Side-chain changes in a minibinder against a Vibrio DUF6176 protein

The target is a DUF6176 family protein from Vibrio, possibly one domain of it.

Target sequence: MEVAAGLIKLQTSHQETLAEWQQRMNESVEQVTASLKNEQVMVESWFKLEIESNSYLLWYMRAESLEKAVQAFQASTAEIDIFHMQSIVKMAEGSEQIFAQPLLDFSA

The binder is a helical protein of 80 residues.

Starting sequence: SSIEEAFRVYWIIFLIEVKDPELFEKLVKEAAKKGSKGEVIALLRKFAKEHNISVSEDTLEKAYEVLKKIAKKEEEEEEQ

This is the structural model for those sequences.
Amino acid sequence: MEVAAGLIKLQTSHQETLAEWQQRMNESVEQVTASLKNEQVMVESWFKLEIESNSYLLWYMRAESLEKAVQAFQASTAEIDIFHMQSIVKMAEGSEQIFAQPLLDFSA
Amino acid sequence: SSIEEAFRVYWIIFLIEVKDPELFEKLVKEAAKKGSKGEVIALLRKFAKEHNISVSEDTLEKAYEVLKKIAKKEEEEEEQ
Repeated sequence: MEVAAGLIKLQTSHQETLAEWQQRMNESVEQVTASLKNEQVMVESWFKLEIESNSYLLWYMRAESLEKAVQAFQASTAEIDIFHMQSIVKMAEGSEQIFAQPLLDFSA
Repeated sequence: SSIEEAFRVYWIIFLIEVKDPELFEKLVKEAAKKGSKGEVIALLRKFAKEHNISVSEDTLEKAYEVLKKIAKKEEEEEEQ
């Protein structure tokens, strides 16, 4: 079981795309759940946060294998996965991600 | 880490798929050809420059290897 987290900096004009993305993903729980099972992802969480004057998406994933999960996501033809990818890329500012260093990973 | 590196490589793939799907299709087709590494990496480097993406040559080489895997999988699916 592997965990990772990171930050994706958001473009200044991200708000409409973010709202549409959040709404569609929340309305599509069955499709999202099927995608996570195909990727062997146990948990995927997304947060928005502000650091000074910049907005970021914080993502967290827990999966059997994170490399295989991203490989399966890239290969997916499911409409919800394509929509997710397109939304994230559209909102992102630039190419850089900030990756967290995993320190502790507990579960009950 | 290898996980971070994999995500950086796939992030470039996602950027190309979304921003220039015709280039993505060309890259996959070129990656299927023997001796294509130099040409595929040159196309990846050009995309990165045009989009102000700061990437290492090592990351570009790994992106080429991912494109080869994608191309091989597509060929196997066509044979079935």

The target's site is largely hydrophobic, combining helical residues (L66, V70, F73, M85, I88, V89), strand residues such as W59, and a loop carrying S95, E96 and F99. The binder meets it mainly with helix 1. Nothing here is measured: all structures and outcomes are computational predictions. Each step changes the incumbent, meaning the best design so far, and is compared with it.

Step 1. With E4->R, A6->R and F14->I, the binder may well bind far less avidly, the prediction suggests. No reliable pose emerges. In the incumbent, these helix 1 residues touch target F99, E67 and the V70/F73/Q74/M85 patch, respectively. Isoleucine may underfill the space of the F14 ring, though either arginine could share the blame.

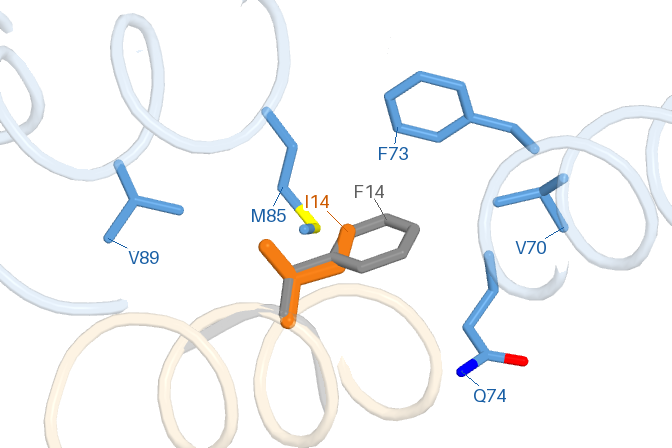
F14->I, laid onto the incumbent's pose near target V70, F73 and M85, with the old side chain gray, the new one orange and target residues blue. Only one of the repeated predictions is pictured each time, with dashes for its possible hydrogen bonds; a bond that most other predictions lack is treated as absent in the text.

Step 2. The I70->R variant's predicted affinity is lower than the incumbent's. Isoleucine in binder helix 4 rests against target Q74, whereas arginine only grazes it, and binder F14 loses target V70. A compact hydrophobic group probably supports this edge better than a flexible, charged one.

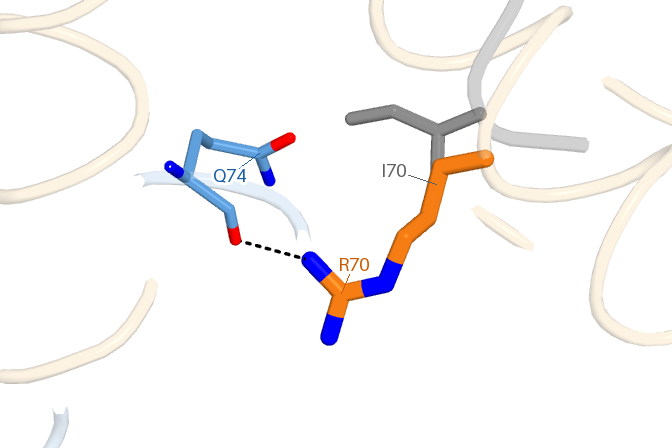
I70->R beside target Q74.

Step 3. For E5->L with I70->R, the forecast is a decline in affinity. Position 5 of helix 1 has no lasting target contact either way. Binder R70 again skims target Q74, and this time binder F7 loses target V70. The leucine apparently offers no rescue.

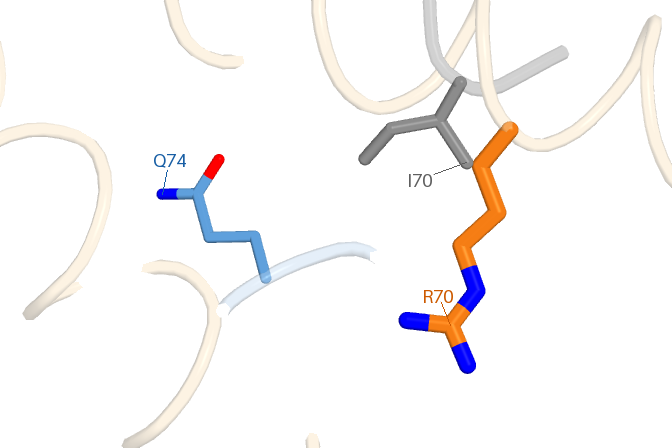
I70->R and target Q74 in the double variant.

Step 4. Next come I3->M, W11->Y and F14->L, and modelled binding deteriorates sharply. The complex is too uncertain to interpret. Originally, binder I3 touches target E2 and L66, while W11 lies against target I88, V89, A92 and S95, hydrogen-bonding to the S95 backbone. Shrinking both W11 and F14 plausibly hollows out the interface.

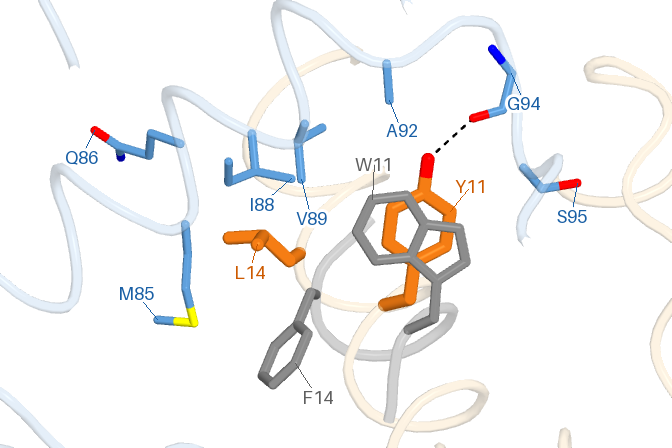
W11->Y and F14->L with target M85, I88, V89 and S95.

Step 5. Should the binder carry R8->K and I13->V, its affinity is expected to fall steeply. There is no dependable pose. In the incumbent's helix 1, R8 forms a salt bridge with target E96 and leans on F99, while I13 brushes target Q74. Both changes are conservative, and these contacts do not readily explain so large a loss.

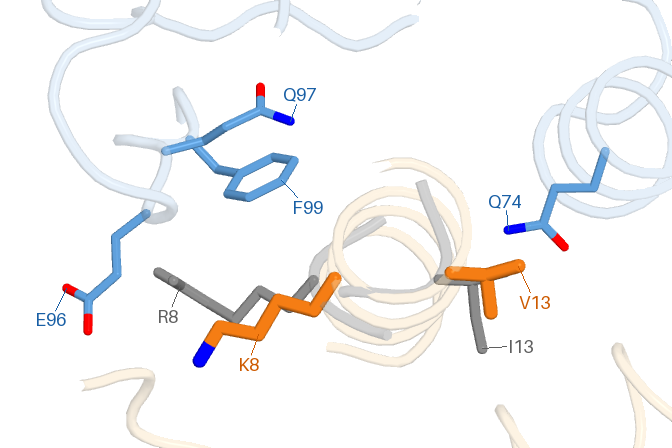
R8->K and I13->V with target Q74, E96 and F99.

Step 6. With I3->M and K19->E, the binder is predicted to bind much less avidly. Methionine keeps target L66 but drops E2, and glutamate scarcely reaches target V89. Binder A6 also loses target E67, and F7 loses M61. Lysine's longer aliphatic stem may suit valine better, although the two changes cannot be separated.

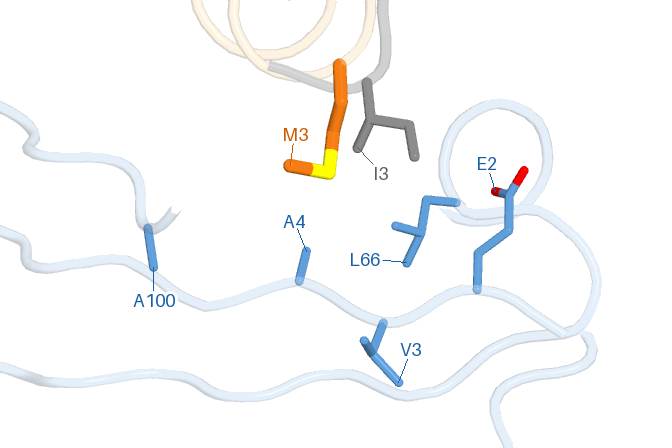
I3->M near target E2 and L66.

Step 7. The variant with F7->W, L15->Q and F24->L has a lower computed affinity. Tryptophan keeps target W59 and F99 and gains I8, but gives up M61, L66 and V70. Polar glutamine only grazes target V89 and G94, where leucine covered V89 and S95. Position 24, in helix 2, loses its faint touch on target Q74. Binder I53 and I70 lose their contacts too, suggesting poorer seating overall.

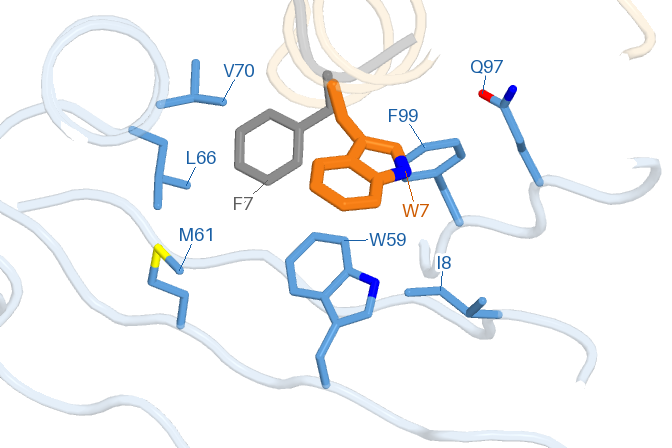
F7->W among target I8, W59, L66, V70 and F99.

Step 8. For L15->I, the forecast is an improvement in affinity, and this variant becomes the incumbent. Isoleucine keeps target S95 but releases V89, while binder W11 gains target I8. Branching closer to the backbone may let the tryptophan settle further toward the target's strand.

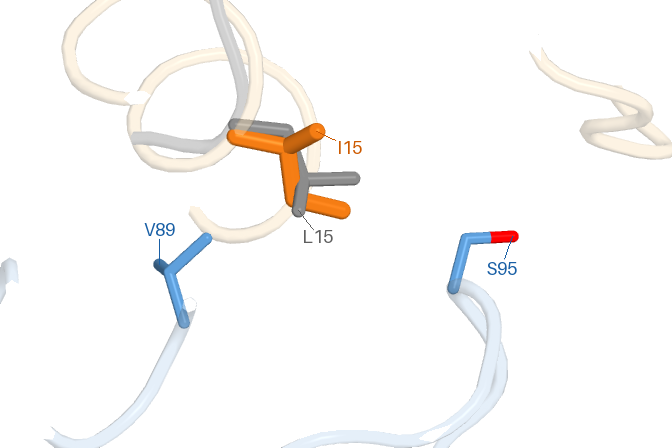
L15->I beside target V89 and S95.

Step 9. Next come W11->M and K73->N, and modelled binding deteriorates greatly. No trustworthy pose results. Binder K73, in helix 4, only brushed target A75, so W11 is the likelier cause. Methionine has neither the broad ring that spans target I8, I88, V89, A92 and Q97 nor a side-chain hydrogen-bond donor.

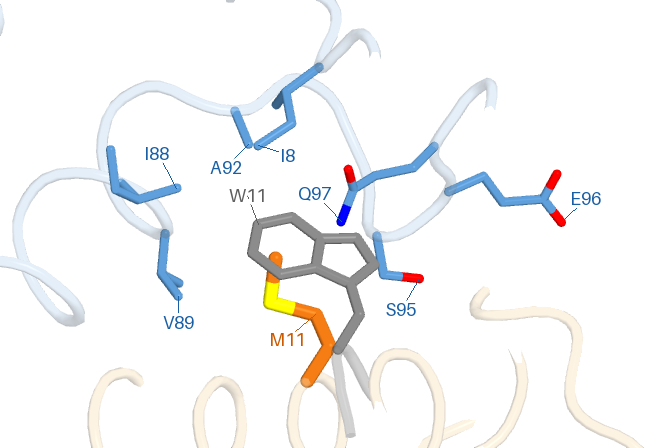
W11->M among target I8, I88, V89 and S95.

Step 10. Should the binder carry I3->Y, Y10->K and F24->K, its predicted affinity drops severely. The placement becomes uncertain. The incumbent's Y10 lies across target V70, Q71 and Q74, a mixed surface that may favor a flat ring with a polar tip. Extra bulk beside target L66, or charge at binder position 24, could also contribute.

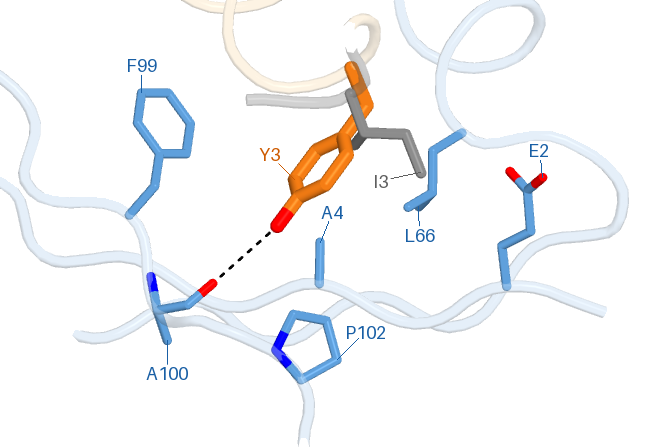
I3->Y near target E2, L66 and F99.

Step 11. With R8->Y and K69->R, the binder may well bind more avidly, by prediction, and both changes join the incumbent. Binder R8, already without its salt bridge, rested on target F99. Tyrosine keeps that contact, perhaps benefiting from ring-against-ring packing. Position 69, in helix 4, still only skims target Q71. Binder I15 regains target V89, and W11 stops packing against S95 but retains the hydrogen bond. Neither change is tested alone.

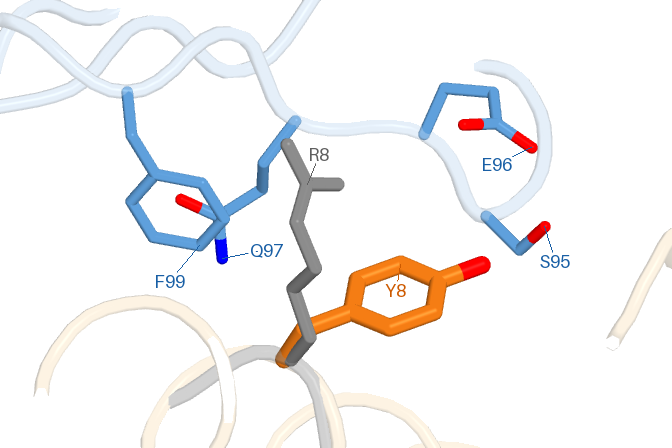
R8->Y beside target E96 and F99.

Step 12. The variant with Y10->E, K19->L and F24->Q has a far lower expected affinity. No convincing pose appears. Glutamate replaces the ring over target V70 with a charge, which is probably costly. The changes facing target V89 and Q74, at binder positions 19 and 24, cannot be judged separately.

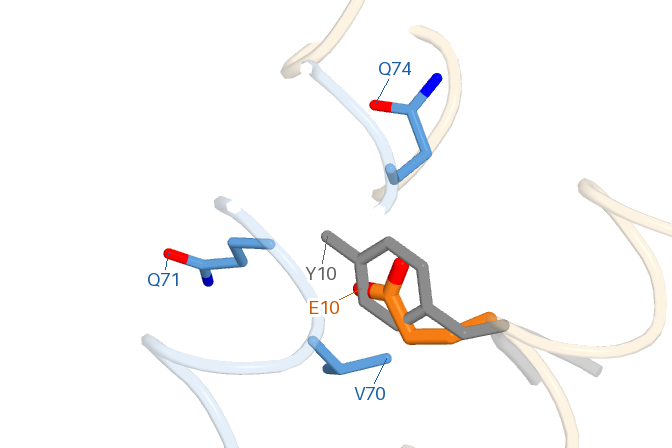
Y10->E, laid onto the incumbent's pose, facing target V70, Q71 and Q74.

Step 13. For F7->L, W11->M and F14->G, the forecast is a major decline in affinity. The binder has no reliable placement. All three aromatic rings leave the hydrophobic site together, and glycine both abandons the target's F73/M85 patch and tends to destabilize helices. The result says little about any single change.

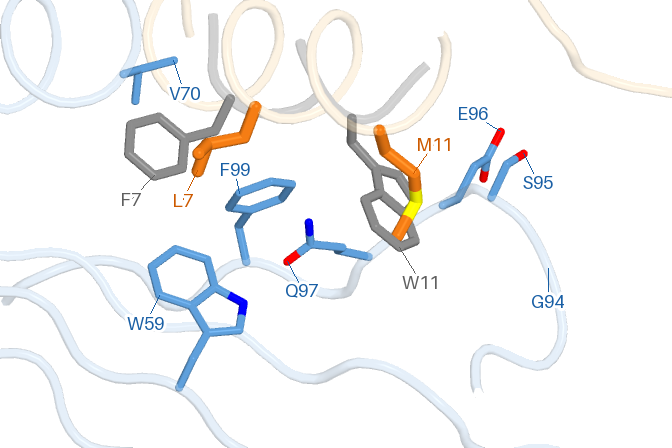
W11->M and F7->L near target W59, V70, S95 and F99.

Step 14. Next come E4->W, W11->M and V18->Y, and modelled binding deteriorates markedly. The binder adopts a different pose. Its position 4 moves from target F99 to F73, M85 and I88, hydrogen-bonding to the M85 backbone. Position 11 shifts to target L66, V70 and F99, and position 18 leaves M85, Q86 and V89 for E2 and P102. Helix 1 seems to turn around, perhaps drawn by the relocated tryptophan.

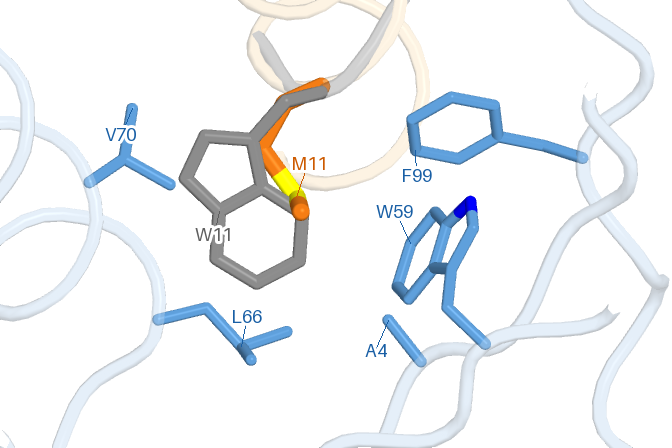
W11->M, with the old binder laid onto the new pose, near target L66, V70 and F99.

Step 15. Should the binder carry A6->L, F7->L and L67->F, its affinity is expected to rise, and all three changes are kept. Binder L6 offers target E67 more surface than alanine does. L7 holds target V70 and F99 but releases W59 and L66, so a ring is evidently dispensable here. Binder position 67, in helix 4, has no lasting target contact either way. The contacts alone do not explain the gain.

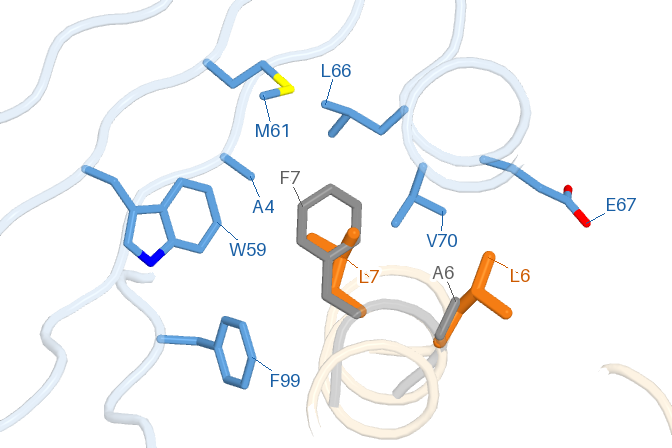
F7->L and A6->L near target W59, E67, V70 and F99.

Step 16. With Y10->T and F24->H, the binder is predicted to bind far less avidly. Threonine keeps target V70 and hydrogen-bonds to Q74 but loses Q71, and histidine makes no lasting target contact. Binder L6, L7 and V66 gain target V70, W59 and Q74, respectively. However, L7 loses V70, and F14 loses both V70 and Q74. The new hydrogen bond apparently cannot repay the disturbed packing.

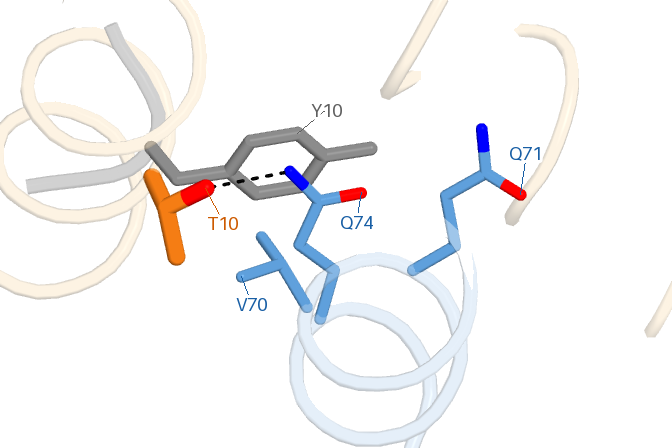
Y10->T facing target V70, Q71 and Q74.

The best design is that of step 15, carrying A6->L, F7->L, R8->Y, L15->I, K69->R and L67->F. It is predicted to bind far better than the start, with a confidently modelled interface.

Final sequence: SSIEELLYVYWIIFIIEVKDPELFEKLVKEAAKKGSKGEVIALLRKFAKEHNISVSEDTLEKAYEVFKRIAKKEEEEEEQ

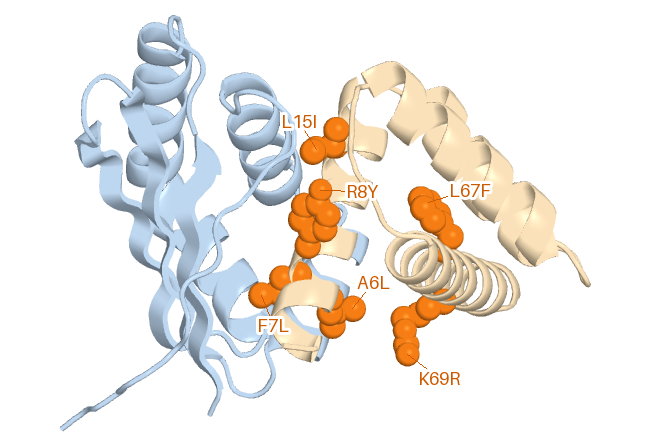
The final complex, with the target pale blue, the binder pale orange and side chains differing from the start as orange spheres.

For this target, the predictions favor a hydrophobic face on helix 1 built around three rings: binder Y10 over target V70, Q71 and Q74; W11 against target I8, I88 and V89, bonded to the S95 backbone; and F14 on the target's F73/M85 patch. Every variant replacing one of them fares much worse, though always alongside other changes.

Around these, the predictions favor aliphatic residues: binder I3 by target L66, L6 by E67, L7 by V70 and F99, I15 and V18 by V89, and I70 by Q74. Binder Y8 suits target F99 without any salt bridge. They disfavor shrinking or charging the central rings, placing arginine at binder position 70, and, more tentatively, putting polar or acidic groups beside target V89.